Q: The target is mRNA interferase: MVIKKWTIYWVNLDPVVGSEQGGTRPVLLVSDDAVNVLNQVSILPITSLKDPNREIYPNEAFLPKAVSGLDKDSIVLAHQIRTLDKQRLQSVAGPIQEAETKAAIEAAMRVQLGL

The starting antibody Fv, numbered sequentially along each chain: VH: EVQLVQSGAEVKKPGASVKVSCKASGYTFTEHYIYWVRQAPGQGLEWIGEIDPEDGDTNFNEKFKSRATLTVDTSTSTAYLELSSLRSEDTAVYYCARGANGGYWGQGTLVTVSS VL: DIQMTQSPSSLSASVGDRVTITCKASQNVKLNVAWFQQKPGKAPKGLIRSATILLSGVPSRFSGSGSGTDFTLTISSLQPEDFATYYCQQDYTTPYTFGQGTKVEIK

Predicted starting complex, target first:
Amino acid sequence: MVIKKWTIYWVNLDPVVGSEQGGTRPVLLVSDDAVNVLNQVSILPITSLKDPNREIYPNEAFLPKAVSGLDKDSIVLAHQIRTLDKQRLQSVAGPIQEAETKAAIEAAMRVQLGL
Amino acid sequence: EVQLVQSGAEVKKPGASVKVSCKASGYTFTEHYIYWVRQAPGQGLEWIGEIDPEDGDTNFNEKFKSRATLTVDTSTSTAYLELSSLRSEDTAVYYCARGANGGYWGQGTLVTVSS
Amino acid sequence: DIQMTQSPSSLSASVGDRVTITCKASQNVKLNVAWFQQKPGKAPKGLIRSATILLSGVPSRFSGSGSGTDFTLTISSLQPEDFATYYCQQDYTTPYTFGQGTKVEIK
Repeated sequence: MVIKKWTIYWVNLDPVVGSEQGGTRPVLLVSDDAVNVLNQVSILPITSLKDPNREIYPNEAFLPKAVSGLDKDSIVLAHQIRTLDKQRLQSVAGPIQEAETKAAIEAAMRVQLGL
Repeated sequence: EVQLVQSGAEVKKPGASVKVSCKASGYTFTEHYIYWVRQAPGQGLEWIGEIDPEDGDTNFNEKFKSRATLTVDTSTSTAYLELSSLRSEDTAVYYCARGANGGYWGQGTLVTVSS
Repeated sequence: DIQMTQSPSSLSASVGDRVTITCKASQNVKLNVAWFQQKPGKAPKGLIRSATILLSGVPSRFSGSGSGTDFTLTISSLQPEDFATYYCQQDYTTPYTFGQGTKVEIK
């Protein structure tokens, strides 16, 4: 399995506590490839967008299905950023290549982290 | 290994109904949509509809919406297409496919509608 | 509905040839195009998703290009196993329509 920034993986996020995002779901790898040689990576969970009226907050980003290769339009949750061991990565859903979407996700992370 | 295995060929009379099954294995059934596509003899491919196994949500080609029913049984990892009020022009091979651009397809089910 | 128009409808080619198949959408579908290969009596096989992204296990001689309304599937050096019918599909908006198909035959 190739480990790269801007790639979507299926992972089991359990165990979790409180309002942490759990369960098996797609995540976006956002840690830099220079440090992805380590055993741990940084990820953003992805959740499906089925309600067209769902508001997308500044610490979230819209992820079109054509960009993600997932079955559904989705939202990237920068407020649920997490460090995971590479062993949690189950399968590859594919890379994000589209520049506008990458820029929106970066903006959401800057909002979340105050950078 | 991802597999989609469909039920066997059917011969029906006009006005009858048919129910085609599609048993999935090798992945978490609820994480991917199931598409249904048909191909009349010597013809191209026609998208019928899709179902999200997680919640049963469906989208249909309007052409089939009044006659087609898509269901899932998550306990057996099986999707079903039911097509009612069959006509001779419904004679086709019916395929299920796992979503995300149809990378995995069932073997097809021939449905023949004749008097 | 979005119409997908393939061209040519058929072509004859020899092993080693470069083959180009085009697909035109009746409206902007952004990157939402997939390509499939189908041999007689078999289910279709996915080749390309999102206009340019090669699916796992697909040989690197296959490539996709385009965005918006004009899309191309290219086979850089045709192999004996590549003689088949090829379909494009848009998955931008339902119904997810297919092109009419392009049959690639041995010359």

A: All structures and outcomes here are computed, with each effect coming from a comparison of predicted interfaces rather than a measurement.

Q: Does VL Asn32Val weaken or strengthen predicted binding?

A: It weakens it greatly. Asn32, in CDR-L1, only grazes target Lys65 and Ala66, yet the valine variant cannot be placed reliably. Such faint contacts don't explain the loss.

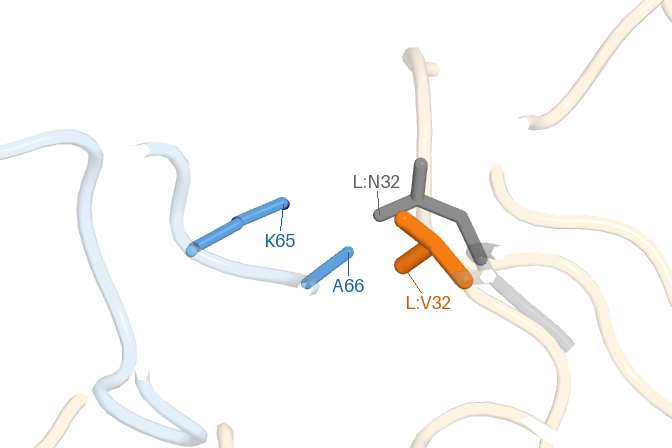
VL Asn32Val, overlaid on the earlier pose near target Lys65 and Ala66, with the old side chain gray, the new orange and target residues blue. Dashes in these pictures mark polar contacts in a single prediction; a bond that most other predictions lack is treated as absent in the text.

Q: Does VL Arg49Tyr leave predicted binding unchanged?

A: No, it falls sharply. This framework arginine rests against target Gly69, and with tyrosine no dependable pose emerges. A rigid ring may fit poorly where a flexible chain lay.

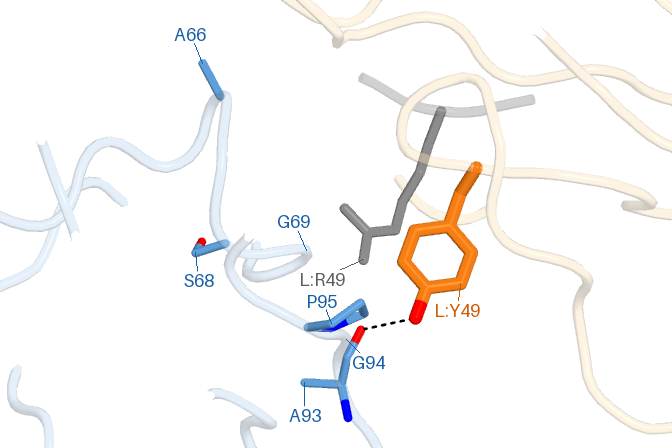
VL Arg49Tyr near target Ala66, Ser68 and Gly69.

Q: With VH Tyr33Arg + VH Asp55Glu + VL Arg49Val + VL Asp91Glu, would modelled binding remain the same?

A: No, it would decrease greatly. The original residues touch target Asp71 and Lys72, Lys50, Gly69 and Lys65, respectively. The variant's pose is too uncertain to show which swap matters.

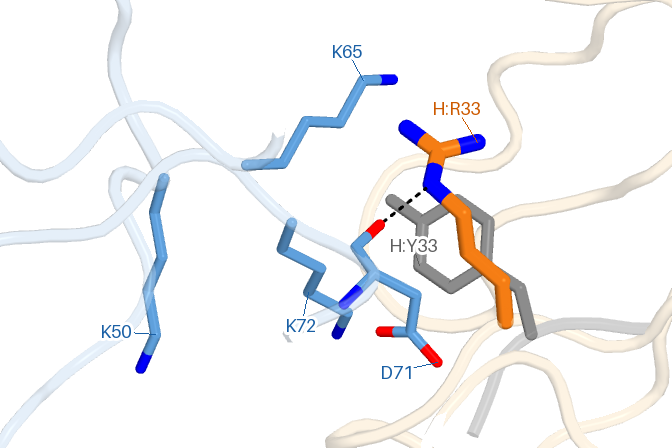
VH Tyr33Arg near target Lys50, Lys65, Asp71 and Lys72.

Q: Is VH Glu31Tyr predicted to outperform the starting design?

A: Yes, and it becomes the best design so far. In CDR-H1, glutamate packs against target Trp10. Tyrosine keeps that contact, reaches Thr24 and hydrogen-bonds to Gln90. A ring with a polar tip seems to suit this patch, even though VH Asp52 loses its salt bridge to target Lys72.

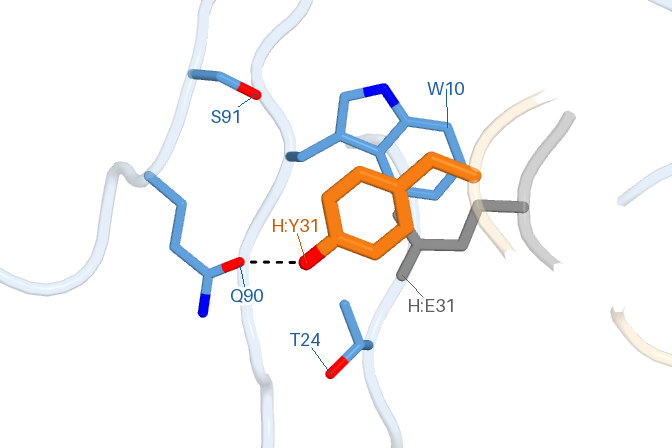
VH Glu31Tyr near target Trp10, Thr24 and Gln90.

Q: Does VH Tyr33Ser + VH Gly102Asp + VL Asn32Asp bind more tightly in the model?

A: No, less tightly. Ser33 keeps the backbone hydrogen bond to target Asp71 but loses tyrosine's packing against Asp71 and Lys72. Neither new aspartate gains a steady contact. VH His32 gains a hydrogen bond to target Asp71, while VL Ser50 loses its own to the Ala66 backbone.

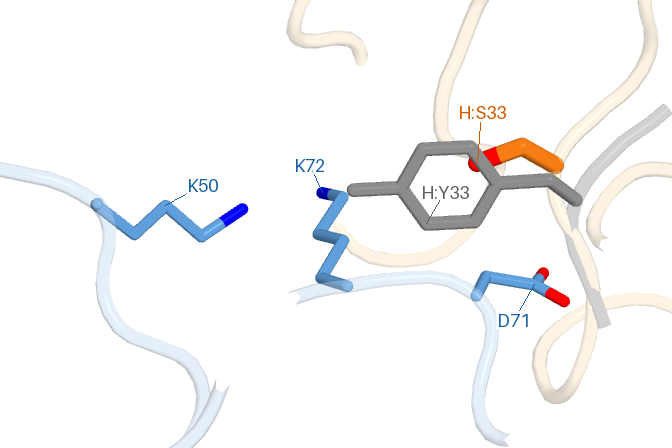
VH Tyr33Ser near target Lys50, Asp71 and Lys72.

Q: Does VH Asn101Ser weaken or strengthen predicted binding?

A: Neither; it holds about steady, and the swap is not kept. Both side chains at this CDR-H3 position merely brush target Gly69, so little seems at stake.

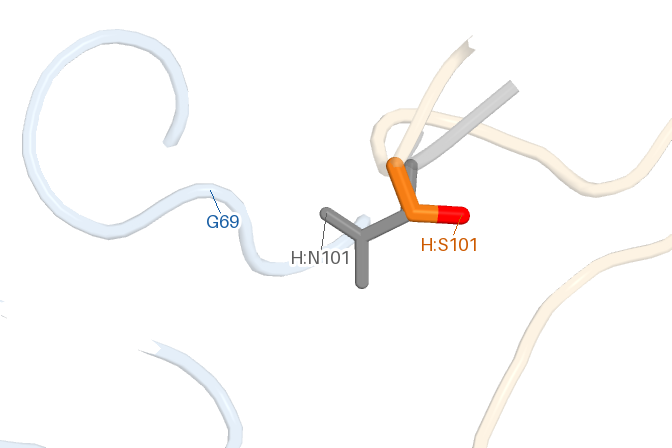
VH Asn101Ser near target Gly69.

Q: Does VH Tyr33Ser + VH Asp52Ser + VH Asp55Thr + VL Tyr96Trp leave computed binding unchanged?

A: No, it drops steeply. Ser33 again gives up packing, removing the CDR-H2 aspartates costs their salt bridges to target Lys50, and Trp96 lacks tyrosine's hydrogen bond to target Lys65. A new salt bridge from VL Asp91 to that lysine apparently cannot compensate.

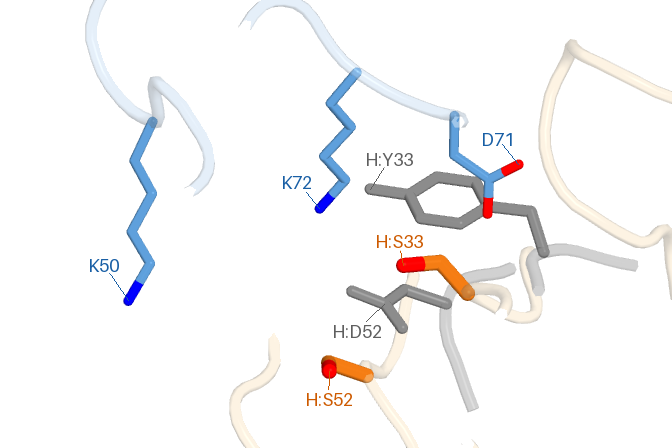
VH Tyr33Ser + VH Asp52Ser near target Lys50, Asp71 and Lys72.

Q: With VH Tyr33Asp + VH Ala100Ser + VH Asn101Ser, would predicted binding remain the same?

A: No, it would increase, and these swaps carry forward. Asp33 forms a salt bridge with target Lys72, despite lying near the like-charged Asp71, and VH Asp52 regains its bridge to that lysine. Ser100 keeps alanine's backbone bond to target Asp71 and adds a hydrogen bond to the Leu70 backbone. Ser101 only skims the target. The credit cannot be divided.

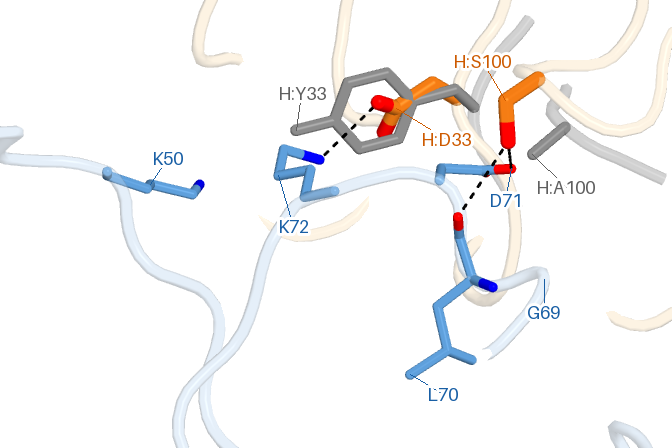
VH Tyr33Asp + VH Ala100Ser near target Leu70, Asp71 and Lys72.

Q: Is VH Asp33Leu + VH Glu54Ala + VL Thr93Ser + VL Thr94Tyr predicted to outperform the best design so far?

A: Yes, and it takes over. Leu33 trades the salt bridge for packing against target Lys72, keeps its hold on Asp71 and removes the like-charge pairing, which may help. The other swapped positions have no steady contact before or after. VH His32 gains a hydrogen bond to target Asp71 and VL Asp91 a salt bridge to Lys65, while VH Asp52 and Asp57 lose their bridges to Lys50.

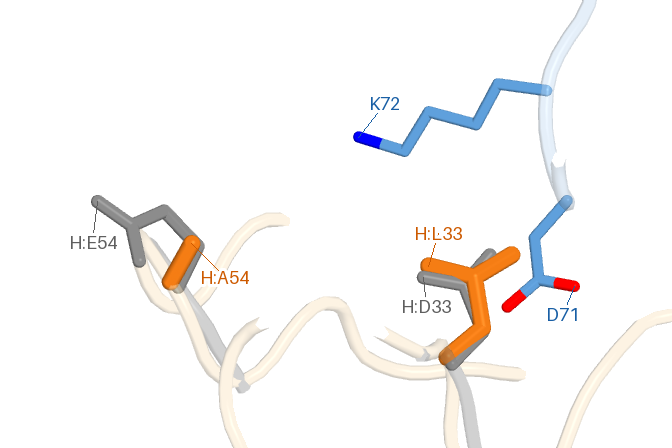
VH Asp33Leu + VH Glu54Ala near target Asp71 and Lys72.

Q: Does VH Tyr31Gln + VL Ser50Thr + VL Asp91Arg bind more tightly in the model?

A: No, far less tightly. Gln31 retains target Trp10 but loses Thr24 and Gln90. Thr50 preserves serine's contacts with target Ala66. Arg91, in CDR-L3, gives up the salt bridge and backbone bond to target Lys65, plausibly because positive charges repel.

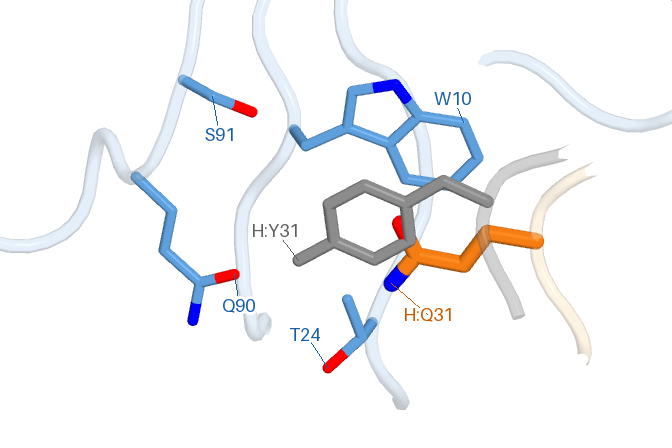
VH Tyr31Gln near target Trp10, Thr24 and Gln90.

Q: Does VH Tyr31Leu + VH Leu33Pro + VH Asp52Asn + VH Ser100Gly weaken or strengthen predicted binding?

A: It weakens it greatly, and the pose shifts. Leu31 holds only target Trp10. Pro33, which has no backbone NH, loses the hydrogen bond to target Asp71, and Asn52 lets go of Lys72. Gly100 gains a backbone bond to Asp71 and other VH acids pair with the lysines, but the VL hydrogen bonds from Ser50 and Asp91 disappear.

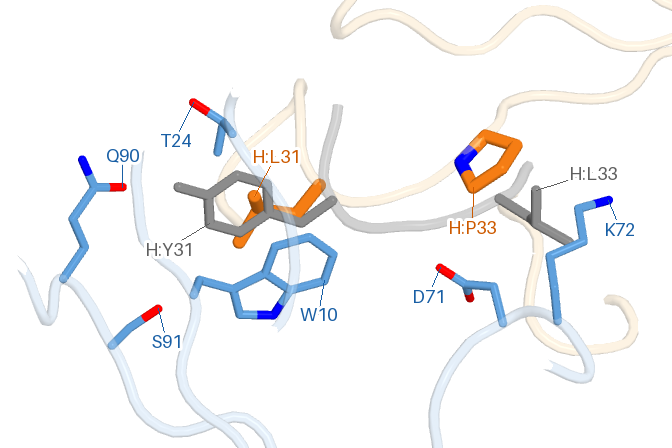
VH Tyr31Leu + VH Leu33Pro near target Trp10, Thr24, Asp71, Lys72 and Gln90.

Q: Does VH Asp52Asn + VH Gly99Ala + VL Tyr96Phe leave modelled binding unchanged?

A: No, it goes down. Neutral Asn52 loses the salt bridge to target Lys72. Phe96, without a hydroxyl, loses the hydrogen bond to target Lys65, and VL Asp91's bridge to that lysine goes too. These losses seem to outweigh Ala99's new packing against target Asp71.

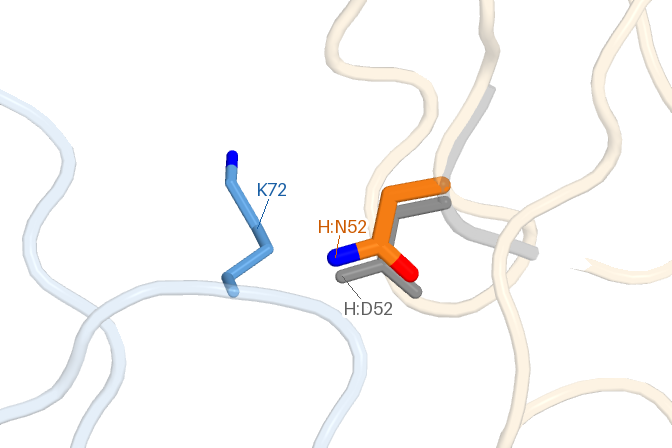
VH Asp52Asn near target Lys72.

Q: With VH Asp55Thr + VH Gly99Ala + VH Ser100Ile + VL Asp91Asn, would predicted binding remain the same?

A: No, it would decrease. Ala99 and Ile100 add packing against target Asp71 and Lys65, respectively. However, Thr55 loses the salt bridge to target Lys50, though VH Asp57 gains one, and Asn91 stays against Lys65 without its charge. Added packing seems a poor trade for those charges.

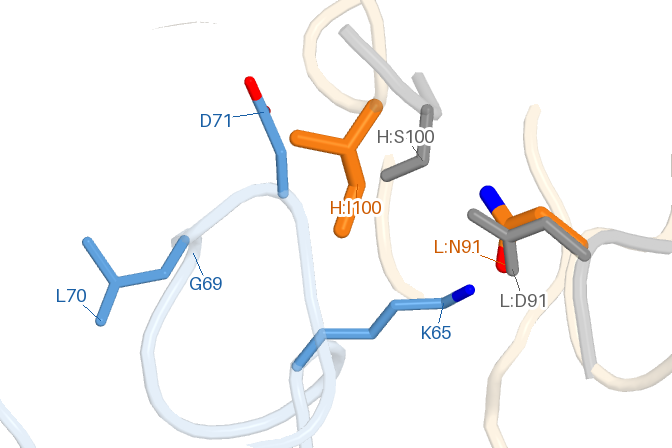
VH Ser100Ile + VL Asp91Asn near target Lys65, Leu70 and Asp71.

Q: Is VH Tyr31Leu + VH Leu33His + VL Asn32Thr predicted to outperform the best design so far?

A: No, it falls far short. Leu31 packs against target Trp10 and Thr24 but cannot hydrogen-bond to Gln90. His33 keeps leucine's contacts, and Thr32 settles against target Ala66. The pose shifts, bringing new VL hydrogen bonds to target Ala93 and Gln97 while VH His32 loses its bond to Asp71.

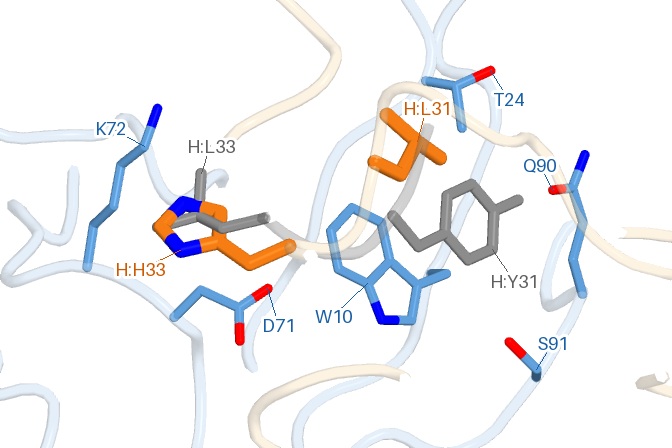
VH Tyr31Leu + VH Leu33His near target Trp10, Thr24, Asp71, Lys72 and Gln90.

Q: Does VH Asp52Gly + VH Ser100Phe + VL Ser50Arg bind more tightly in the model?

A: No, far less tightly, with no trustworthy pose. Glycine removes an acid paired with target Lys72. Bulky residues replace a serine skimming the target and the CDR-L2 serine bonded to target Ala66, so crowding is possible.

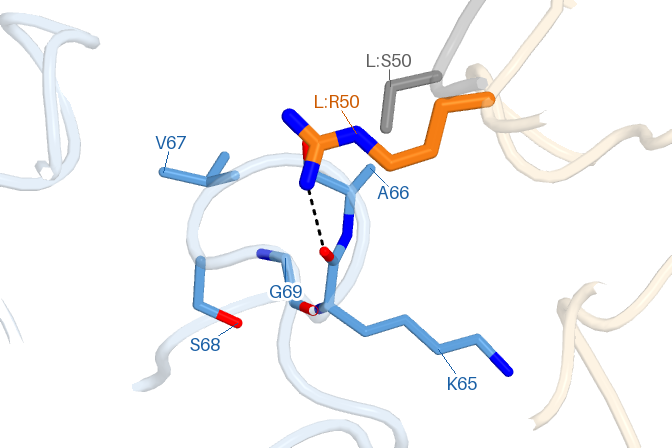
VL Ser50Arg near target Lys65, Ala66 and Gly69.

Q: Does VH Tyr31Trp + VH Leu33Asn + VH Asp52Gln weaken or strengthen predicted binding?

A: It weakens it greatly. Trp31 covers target Trp10, Thr24 and Gln90, but without tyrosine's hydrogen bond. Asn33 stops packing against target Lys72, and Gln52 loses the salt bridge there, although VH Asp57 picks one up.

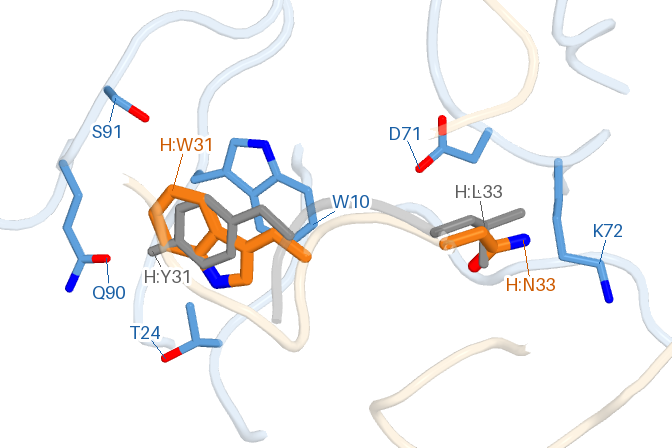
VH Tyr31Trp + VH Leu33Asn near target Trp10, Thr24, Asp71, Lys72 and Gln90.

Q: Which design is best overall?

A: The one from the step that introduces VH Leu33. It differs from the start by VH Glu31Tyr + Tyr33Leu + Glu54Ala + Ala100Ser + Asn101Ser and VL Thr93Ser + Thr94Tyr. Its predicted binding is far better, and its interface is modelled with confidence.

Its sequence is: VH: EVQLVQSGAEVKKPGASVKVSCKASGYTFTYHLIYWVRQAPGQGLEWIGEIDPADGDTNFNEKFKSRATLTVDTSTSTAYLELSSLRSEDTAVYYCARGSSGGYWGQGTLVTVSS VL: DIQMTQSPSSLSASVGDRVTITCKASQNVKLNVAWFQQKPGKAPKGLIRSATILLSGVPSRFSGSGSGTDFTLTISSLQPEDFATYYCQQDYSYPYTFGQGTKVEIK

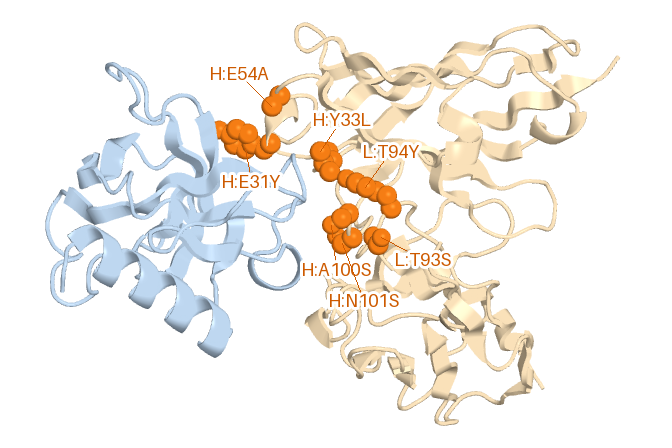
The final complex, with the target pale blue, the binder pale orange and side chains that differ from the start as orange spheres.

Q: What does this target want from a binder?

A: The predictions favor tyrosine at VH 31, packing against target Trp10 and Thr24 and hydrogen-bonding to Gln90; this is the only gain traced to a single swap. They favor VH His32 and the backbone of VH 33 bonding to target Asp71, with a side chain such as leucine at 33 lying against Asp71 and Lys72.

Target lysines appear to want acids: VH Asp52 for Lys72, VH Asp55 for Lys50 and VL Asp91 for Lys65, helped by the hydroxyl of VL Tyr96. Small serines suit VH 100 and VL 50, the latter bonding to the target's Ala66 backbone.

The predictions disfavor valine at VL 32 and tyrosine at VL 49, each tested alone. On evidence from combined swaps, they also argue against neutralizing or reversing those acids, proline at VH 33, and bulky replacements for those serines.